Client: My target is an RNA-binding protein from Gemmatimonadota, or possibly one domain of it, and my binder is a nanobody.

Target sequence: MAERKPGRGQPQAVGEALRSYLARSGLGRRLAQAQVIPDWPVLVGPQIAAVTAPESVTPDGTLFVRVATSAWMTELQLMAPQIMAALNAGRGAGRIKTIRWLLLT

Starting nanobody: EVQLVESGGGVVQPGGSLRLSCAASGFTISTSSMYWYRQAAGIERELIAAINSDGTTKYVDSVKGRFTISRDNSENTMYLQMNSLRAEDTGLYYCATRLGRGGRLGQFYWGQGTLVTVSS

A model of the two together, with the target as the first chain:
Amino acid sequence: MAERKPGRGQPQAVGEALRSYLARSGLGRRLAQAQVIPDWPVLVGPQIAAVTAPESVTPDGTLFVRVATSAWMTELQLMAPQIMAALNAGRGAGRIKTIRWLLLT
Amino acid sequence: EVQLVESGGGVVQPGGSLRLSCAASGFTISTSSMYWYRQAAGIERELIAAINSDGTTKYVDSVKGRFTISRDNSENTMYLQMNSLRAEDTGLYYCATRLGRGGRLGQFYWGQGTLVTVSS
Repeated sequence: MAERKPGRGQPQAVGEALRSYLARSGLGRRLAQAQVIPDWPVLVGPQIAAVTAPESVTPDGTLFVRVATSAWMTELQLMAPQIMAALNAGRGAGRIKTIRWLLLT
Repeated sequence: EVQLVESGGGVVQPGGSLRLSCAASGFTISTSSMYWYRQAAGIERELIAAINSDGTTKYVDSVKGRFTISRDNSENTMYLQMNSLRAEDTGLYYCATRLGRGGRLGQFYWGQGTLVTVSS
């Protein structure tokens, strides 16, 4: 009946230490900022997601997004406040402060 | 249940003014971003003006300085004041909104449009 049991240094304790380090170091804020990129399709919906490609987020909270057409770029620029409100809803850390729209070439 | 009804379109001469209204029902405009689009014959609808829930406004360059978007939250109505109208402003004008919930943009809701004709 020799069953392998968890040893010392349980994975839960390592996970908690990592989370505390990320919170204290500010790295957690940077990771939360970047999460906007994989979340983008859910946040903006399929129509906007189909014509955009989020690229990067800077430490100061600037999100760069490539856009397929100049017509969409004009429309998205006017919608940016509503888009930012959606991106930032429920986010304490890692808020997006500005979106820079880039035409895809 | 969500409805947007535009009114105030008509025929004006170049240089004239019109005020469009967008009466909203089924939601509260004070907590939503609201938009004006226009569509000229043979062209895709274009977004021309926006008012955010906090009252901030934005315009495309072609109407900036001539058009003013505003709202009356007590009447649940948005307006577009159009001054110095030009022939190229002729088209159907639509109001629109996106009704999203936390962390998401919603779908568009559109009015039926009101026709503005600027003719010399």

Where on the target does it sit?

Consultant: On a mostly helical surface that includes V42 to V44 and the stretch from E75 to A86. Numbering is sequential along each chain and follows no antibody scheme. All the structures and binding changes we discuss are computed predictions, not measurements. Each mutant is compared with the parent sequence, meaning the best design up to that point.

Client: The binder's N52, in CDR2, rests against target P81. Is N52F likely to make the binder stickier toward the target?

Consultant: Yes, likely much stickier. F52 lies against the same proline, while binder L105 loses its contact with target A86. Proline's nonpolar ring probably suits an aromatic face better than a small polar amide. N52F joins the parent sequence.

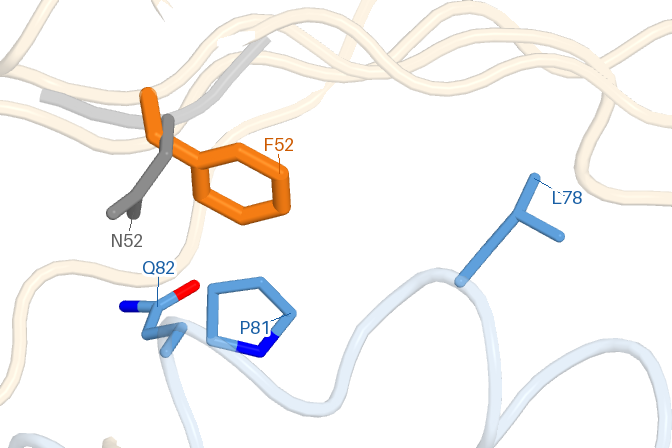
N52F beside target L78, P81 and Q82, with the old side chain gray, the new one orange and target residues blue. Each close-up shows one of several predicted models, with close polar atoms joined by dashes; only those that persist from model to model count as bonds in the text.

Client: With F52 now on target P81, should I expect F52Q to boost binding?

Consultant: No, expect a steep decline. The mutant cannot be placed reliably on the target. Glutamine is an amide like the original asparagine, which suggests that extra length cannot substitute for a nonpolar ring. F52 stays.

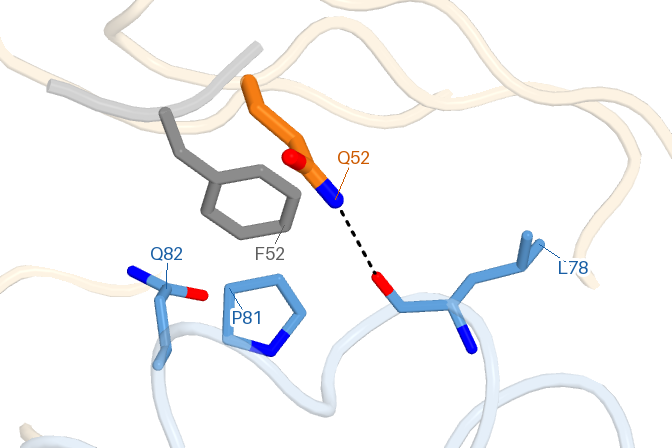
F52Q with target L78, P81 and Q82.

Client: In CDR1, S33 touches target Q82 and hydrogen-bonds to it. Would you be able to tell me whether S33F damages the interface?

Consultant: No damage is predicted, and it likely benefits binding. F33 gives up the hydrogen bond but spreads across target P81, Q82 and A85, while binder K58 comes off P81. Broader coverage of the helix seems to outweigh those losses. The parent sequence now carries both S33F and N52F.

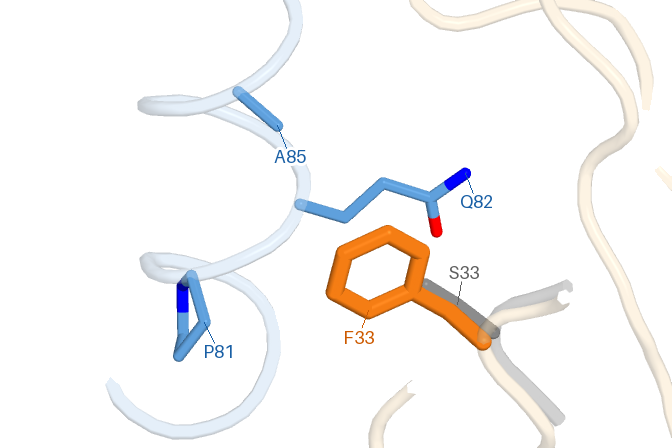
S33F with target P81, Q82 and A85.

Client: K58 in CDR2 leans on target L78. How does K58T alter the way the binder recognises the target?

Consultant: Predicted recognition worsens sharply, and no dependable bound arrangement emerges. Lysine's long hydrocarbon stem can lie along a leucine, and short, branched threonine may lack the reach. K58 is kept.

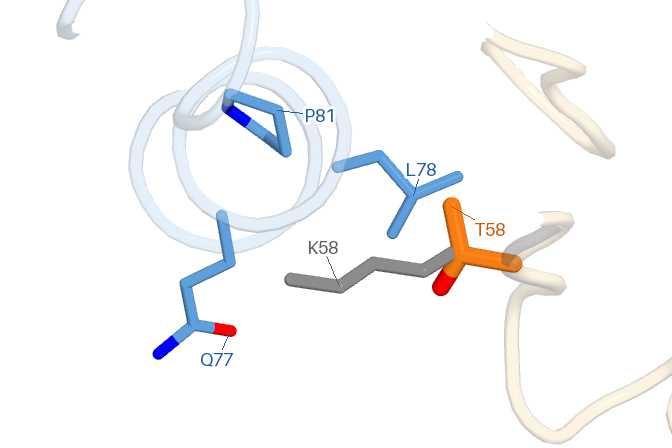
K58T laid onto the parent's pose, with target Q77, L78 and P81.

Client: Y35 in CDR1 contacts target M79 and hydrogen-bonds to Q82. Rate Y35Q as a modification to the binder.

Consultant: Very harmful, most likely. The binder's position becomes uncertain. Glutamine can form hydrogen bonds, but it presumably cannot replace a ring that both covers the methionine and holds a hydroxyl toward Q82.

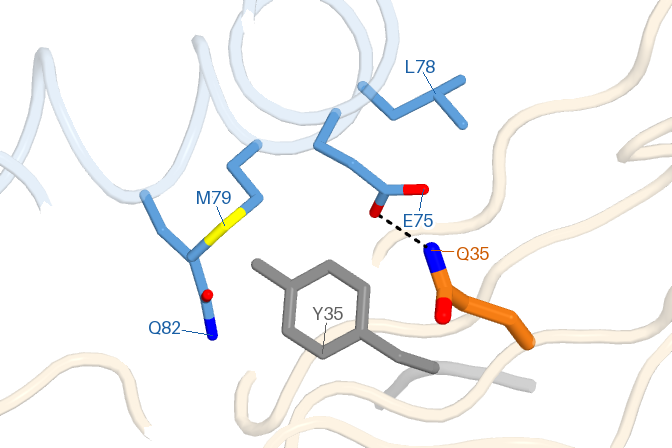
Y35Q with target E75, L78, M79 and Q82.

Client: R104 in CDR3 lies against target V42. How does R104F change affinity?

Consultant: It is predicted to lower it greatly. F104 still meets V42, although binder K58 loses its contact with target L78. These contacts do not readily explain so large a drop. Arginine's charge or flexibility may matter beyond simply touching the valine.

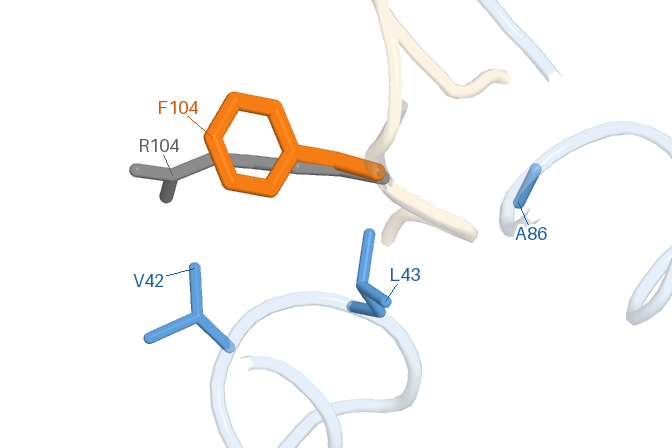
R104F with target V42, L43 and A86.

Client: Its CDR3 neighbour G103 only grazes target L43, A86 and A89. Is G103I likely to make the binder stickier?

Consultant: No, likely far less sticky, with no trustworthy picture of the complex. Those nonpolar neighbours might seem to invite isoleucine, but there may be no room for it, or the loop may need a backbone shape that glycine adopts more easily.

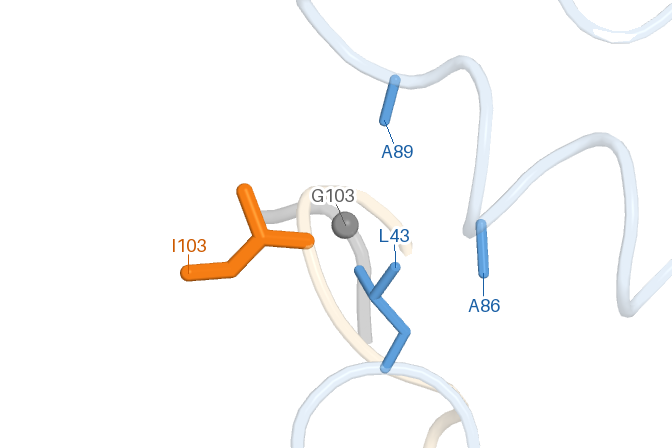
G103I with target L43, A86 and A89.

Client: Back at binder R104, which touches target V42, should I expect R104L to boost binding?

Consultant: No, expect a large decline. The prediction fails to settle on a convincing fit. Leucine is ordinarily a good partner for valine, so together with R104F this suggests that hydrophobicity alone is not what the position needs.

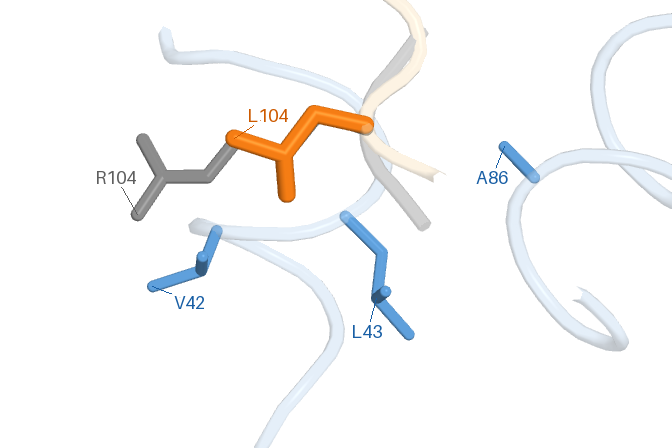
R104L with target V42, L43 and A86.

Client: R98 in CDR3 presses on target M79 and has a backbone hydrogen bond with Q82. Can you tell me whether R98N damages the interface?

Consultant: Yes, binding likely suffers badly. The hydrogen bond survives, but N98 no longer contacts M79, the binder shifts, and its K58 leaves target L78. Arginine's long stem probably helps seat the binder against the methionine in a way that asparagine cannot.

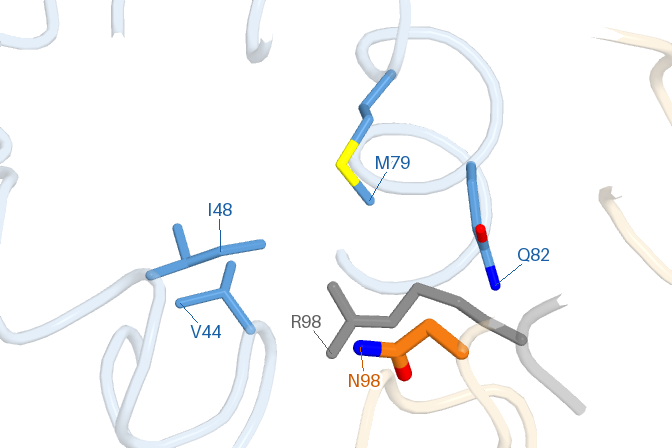
R98N with target V44, I48, M79 and Q82.

Client: How does R104M, another replacement for the arginine on target V42, alter recognition?

Consultant: Recognition is predicted to become much worse, and the placement is too doubtful to read contacts from. Methionine is long and flexible but uncharged. Like phenylalanine and leucine, it lacks arginine's charged, hydrogen-bonding tip, so that tip may be what matters, though the contacts show no polar partner for it.

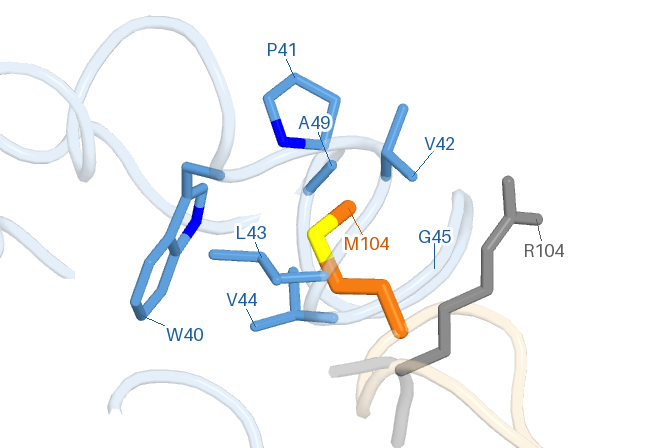
R104M laid onto the parent's pose, with target W40 through G45 and A49.

Client: Rate Y35N, which replaces the binder tyrosine that meets target M79 and hydrogen-bonds to Q82.

Consultant: Strongly harmful, most likely. No clear binding mode results. Asparagine has even less reach than glutamine, and the poor showing of both amides suggests that a polar group without the ring is not enough.

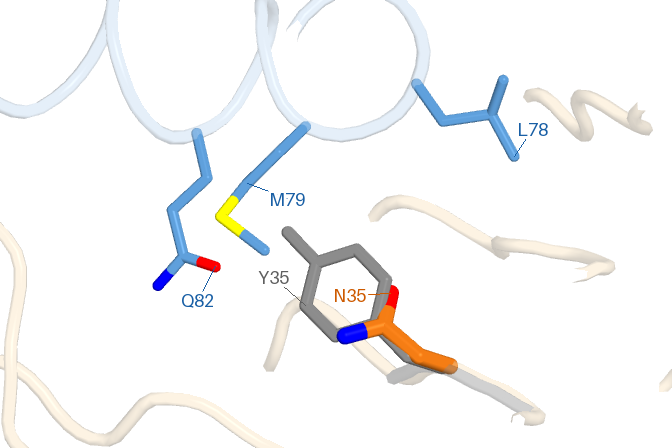
Y35N laid onto the parent's pose, with target L78, M79 and Q82.

Client: G100 in CDR3 has no consistent contact with the target. How does G100K change affinity?

Consultant: It probably lowers it a great deal, according to the prediction, which leaves the docking unresolved. No lost contact at this position explains that. Glycine may allow a turn that positions the rest of CDR3, or another positive charge may be unwelcome in an arginine-rich loop.

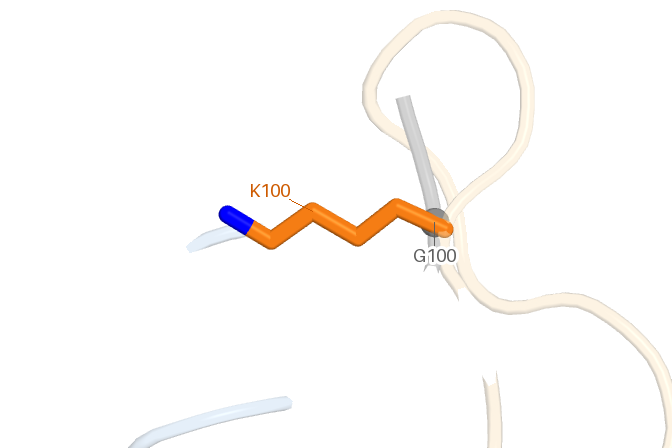
G100K, with no target residue close enough to be drawn.

Client: Y59 in CDR2 just brushes target L78. Is Y59W likely to make the binder stickier?

Consultant: No, likely less sticky. W59 also only skims L78, so the larger ring gains no real packing. The contacts leave the decline itself unexplained, and Y59 stays.

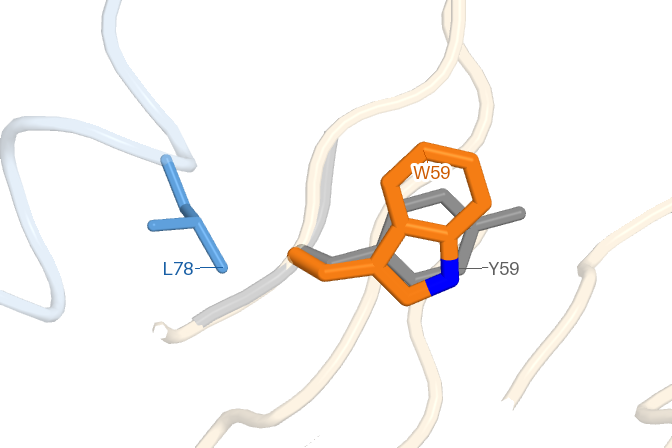
Y59W with target L78.

Client: Binder K58 still rests on target L78 in the parent sequence. Should I expect K58N to boost binding?

Consultant: No, expect a decline, though a smaller one than with threonine. N58 makes only glancing contact with target Q77 and L78. That fits the idea that a short polar side chain cannot supply the packing of lysine's stem.

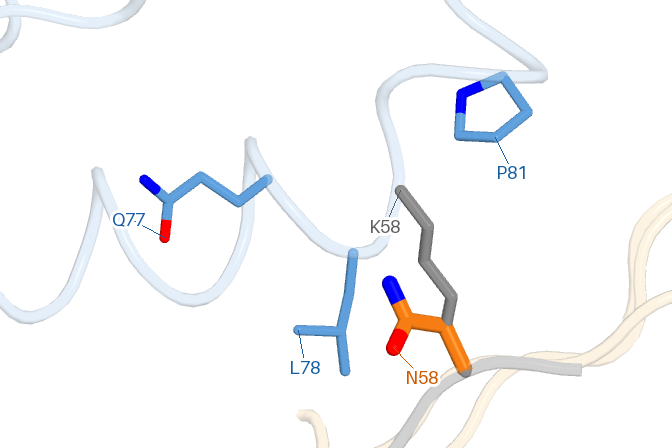
K58N with target Q77, L78 and P81.

Client: A50 in CDR2 lightly touches target L78. Would you be able to tell me whether A50D damages the interface?

Consultant: Yes, binding likely suffers severely, and the modelled complex is unreliable. Aspartate would put a larger, charged group beside a leucine, where it would probably shed water without gaining a compensating partner.

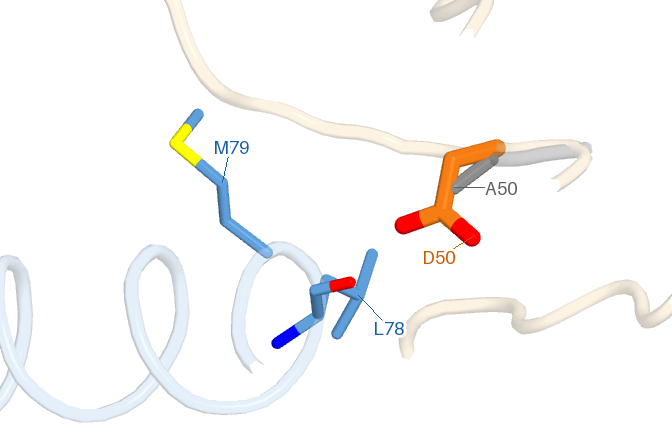
A50D laid onto the parent's pose, with target L78 and M79.

Client: And how does K58Y, replacing the lysine that lies along target L78, alter recognition?

Consultant: Predicted recognition worsens greatly, with no well-defined placement. Tyrosine has plenty of reach, so shortness cannot explain every loss at this position. Taken with threonine and asparagine, it suggests a need for lysine's slender, flexible chain, its charge, or both.

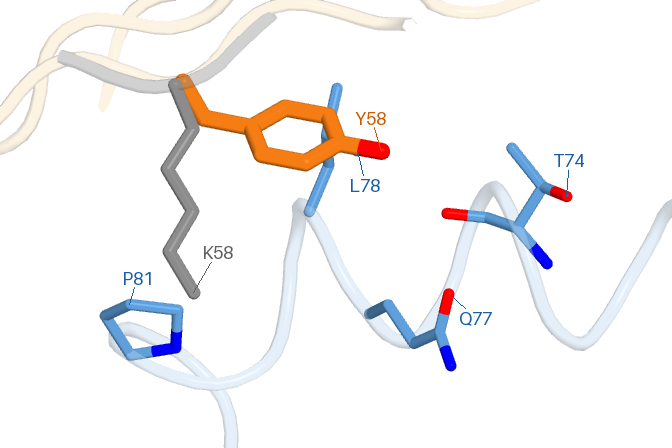
K58Y laid onto the parent's pose, with target T74, Q77, L78 and P81.

Client: Which design comes out best overall?

Consultant: The one carrying S33F and N52F. It is predicted to bind far better than the starting nanobody, with moderate confidence in the modelled interface.

Final sequence: EVQLVESGGGVVQPGGSLRLSCAASGFTISTSFMYWYRQAAGIERELIAAIFSDGTTKYVDSVKGRFTISRDNSENTMYLQMNSLRAEDTGLYYCATRLGRGGRLGQFYWGQGTLVTVSS

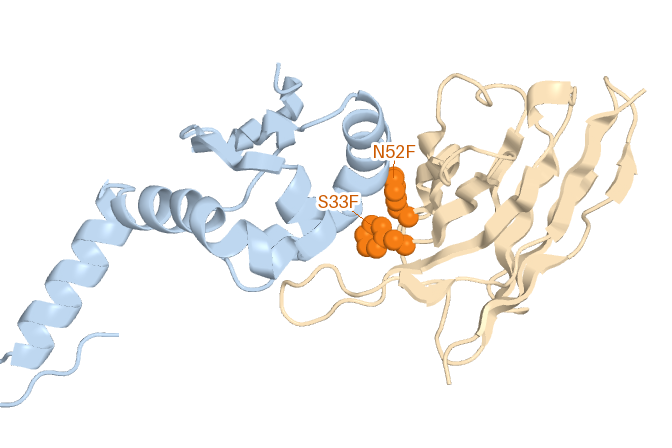
The whole final complex, with the target pale blue, the binder pale orange and the side chains that differ from the start as orange spheres.

Client: So what does this target want from a binder?

Consultant: The predictions favor aromatic rings at binder positions 52 and 33, with F52 on target P81 and F33 across P81, Q82 and A85. Each brings its own predicted gain over a small polar residue, and the step at 52 is the larger.

They also favor keeping binder Y35, whose ring and hydroxyl suit target M79 and Q82, and the long, positively charged side chains that lie against nonpolar target residues: K58 on L78, R98 on M79 and R104 on V42.

The rest of the modelled interface is untested by replacement. Binder Y37 hydrogen-bonds to target E75, binder L47 and V60 meet target L78, and binder F108 meets target M79. Binder L105 pairs its backbone with that of target L43 while nestling against V44, Q82 and I83.

The predictions argue against amides at binder positions 35, 52, 58 and 98, a negative charge at 50, a larger ring at 59, and big side chains in place of G100 or G103. They also discourage adding hydrophobic bulk simply because the target residue is nonpolar, since the original lysine at 58 and arginine at 104 fare better than every replacement tried there.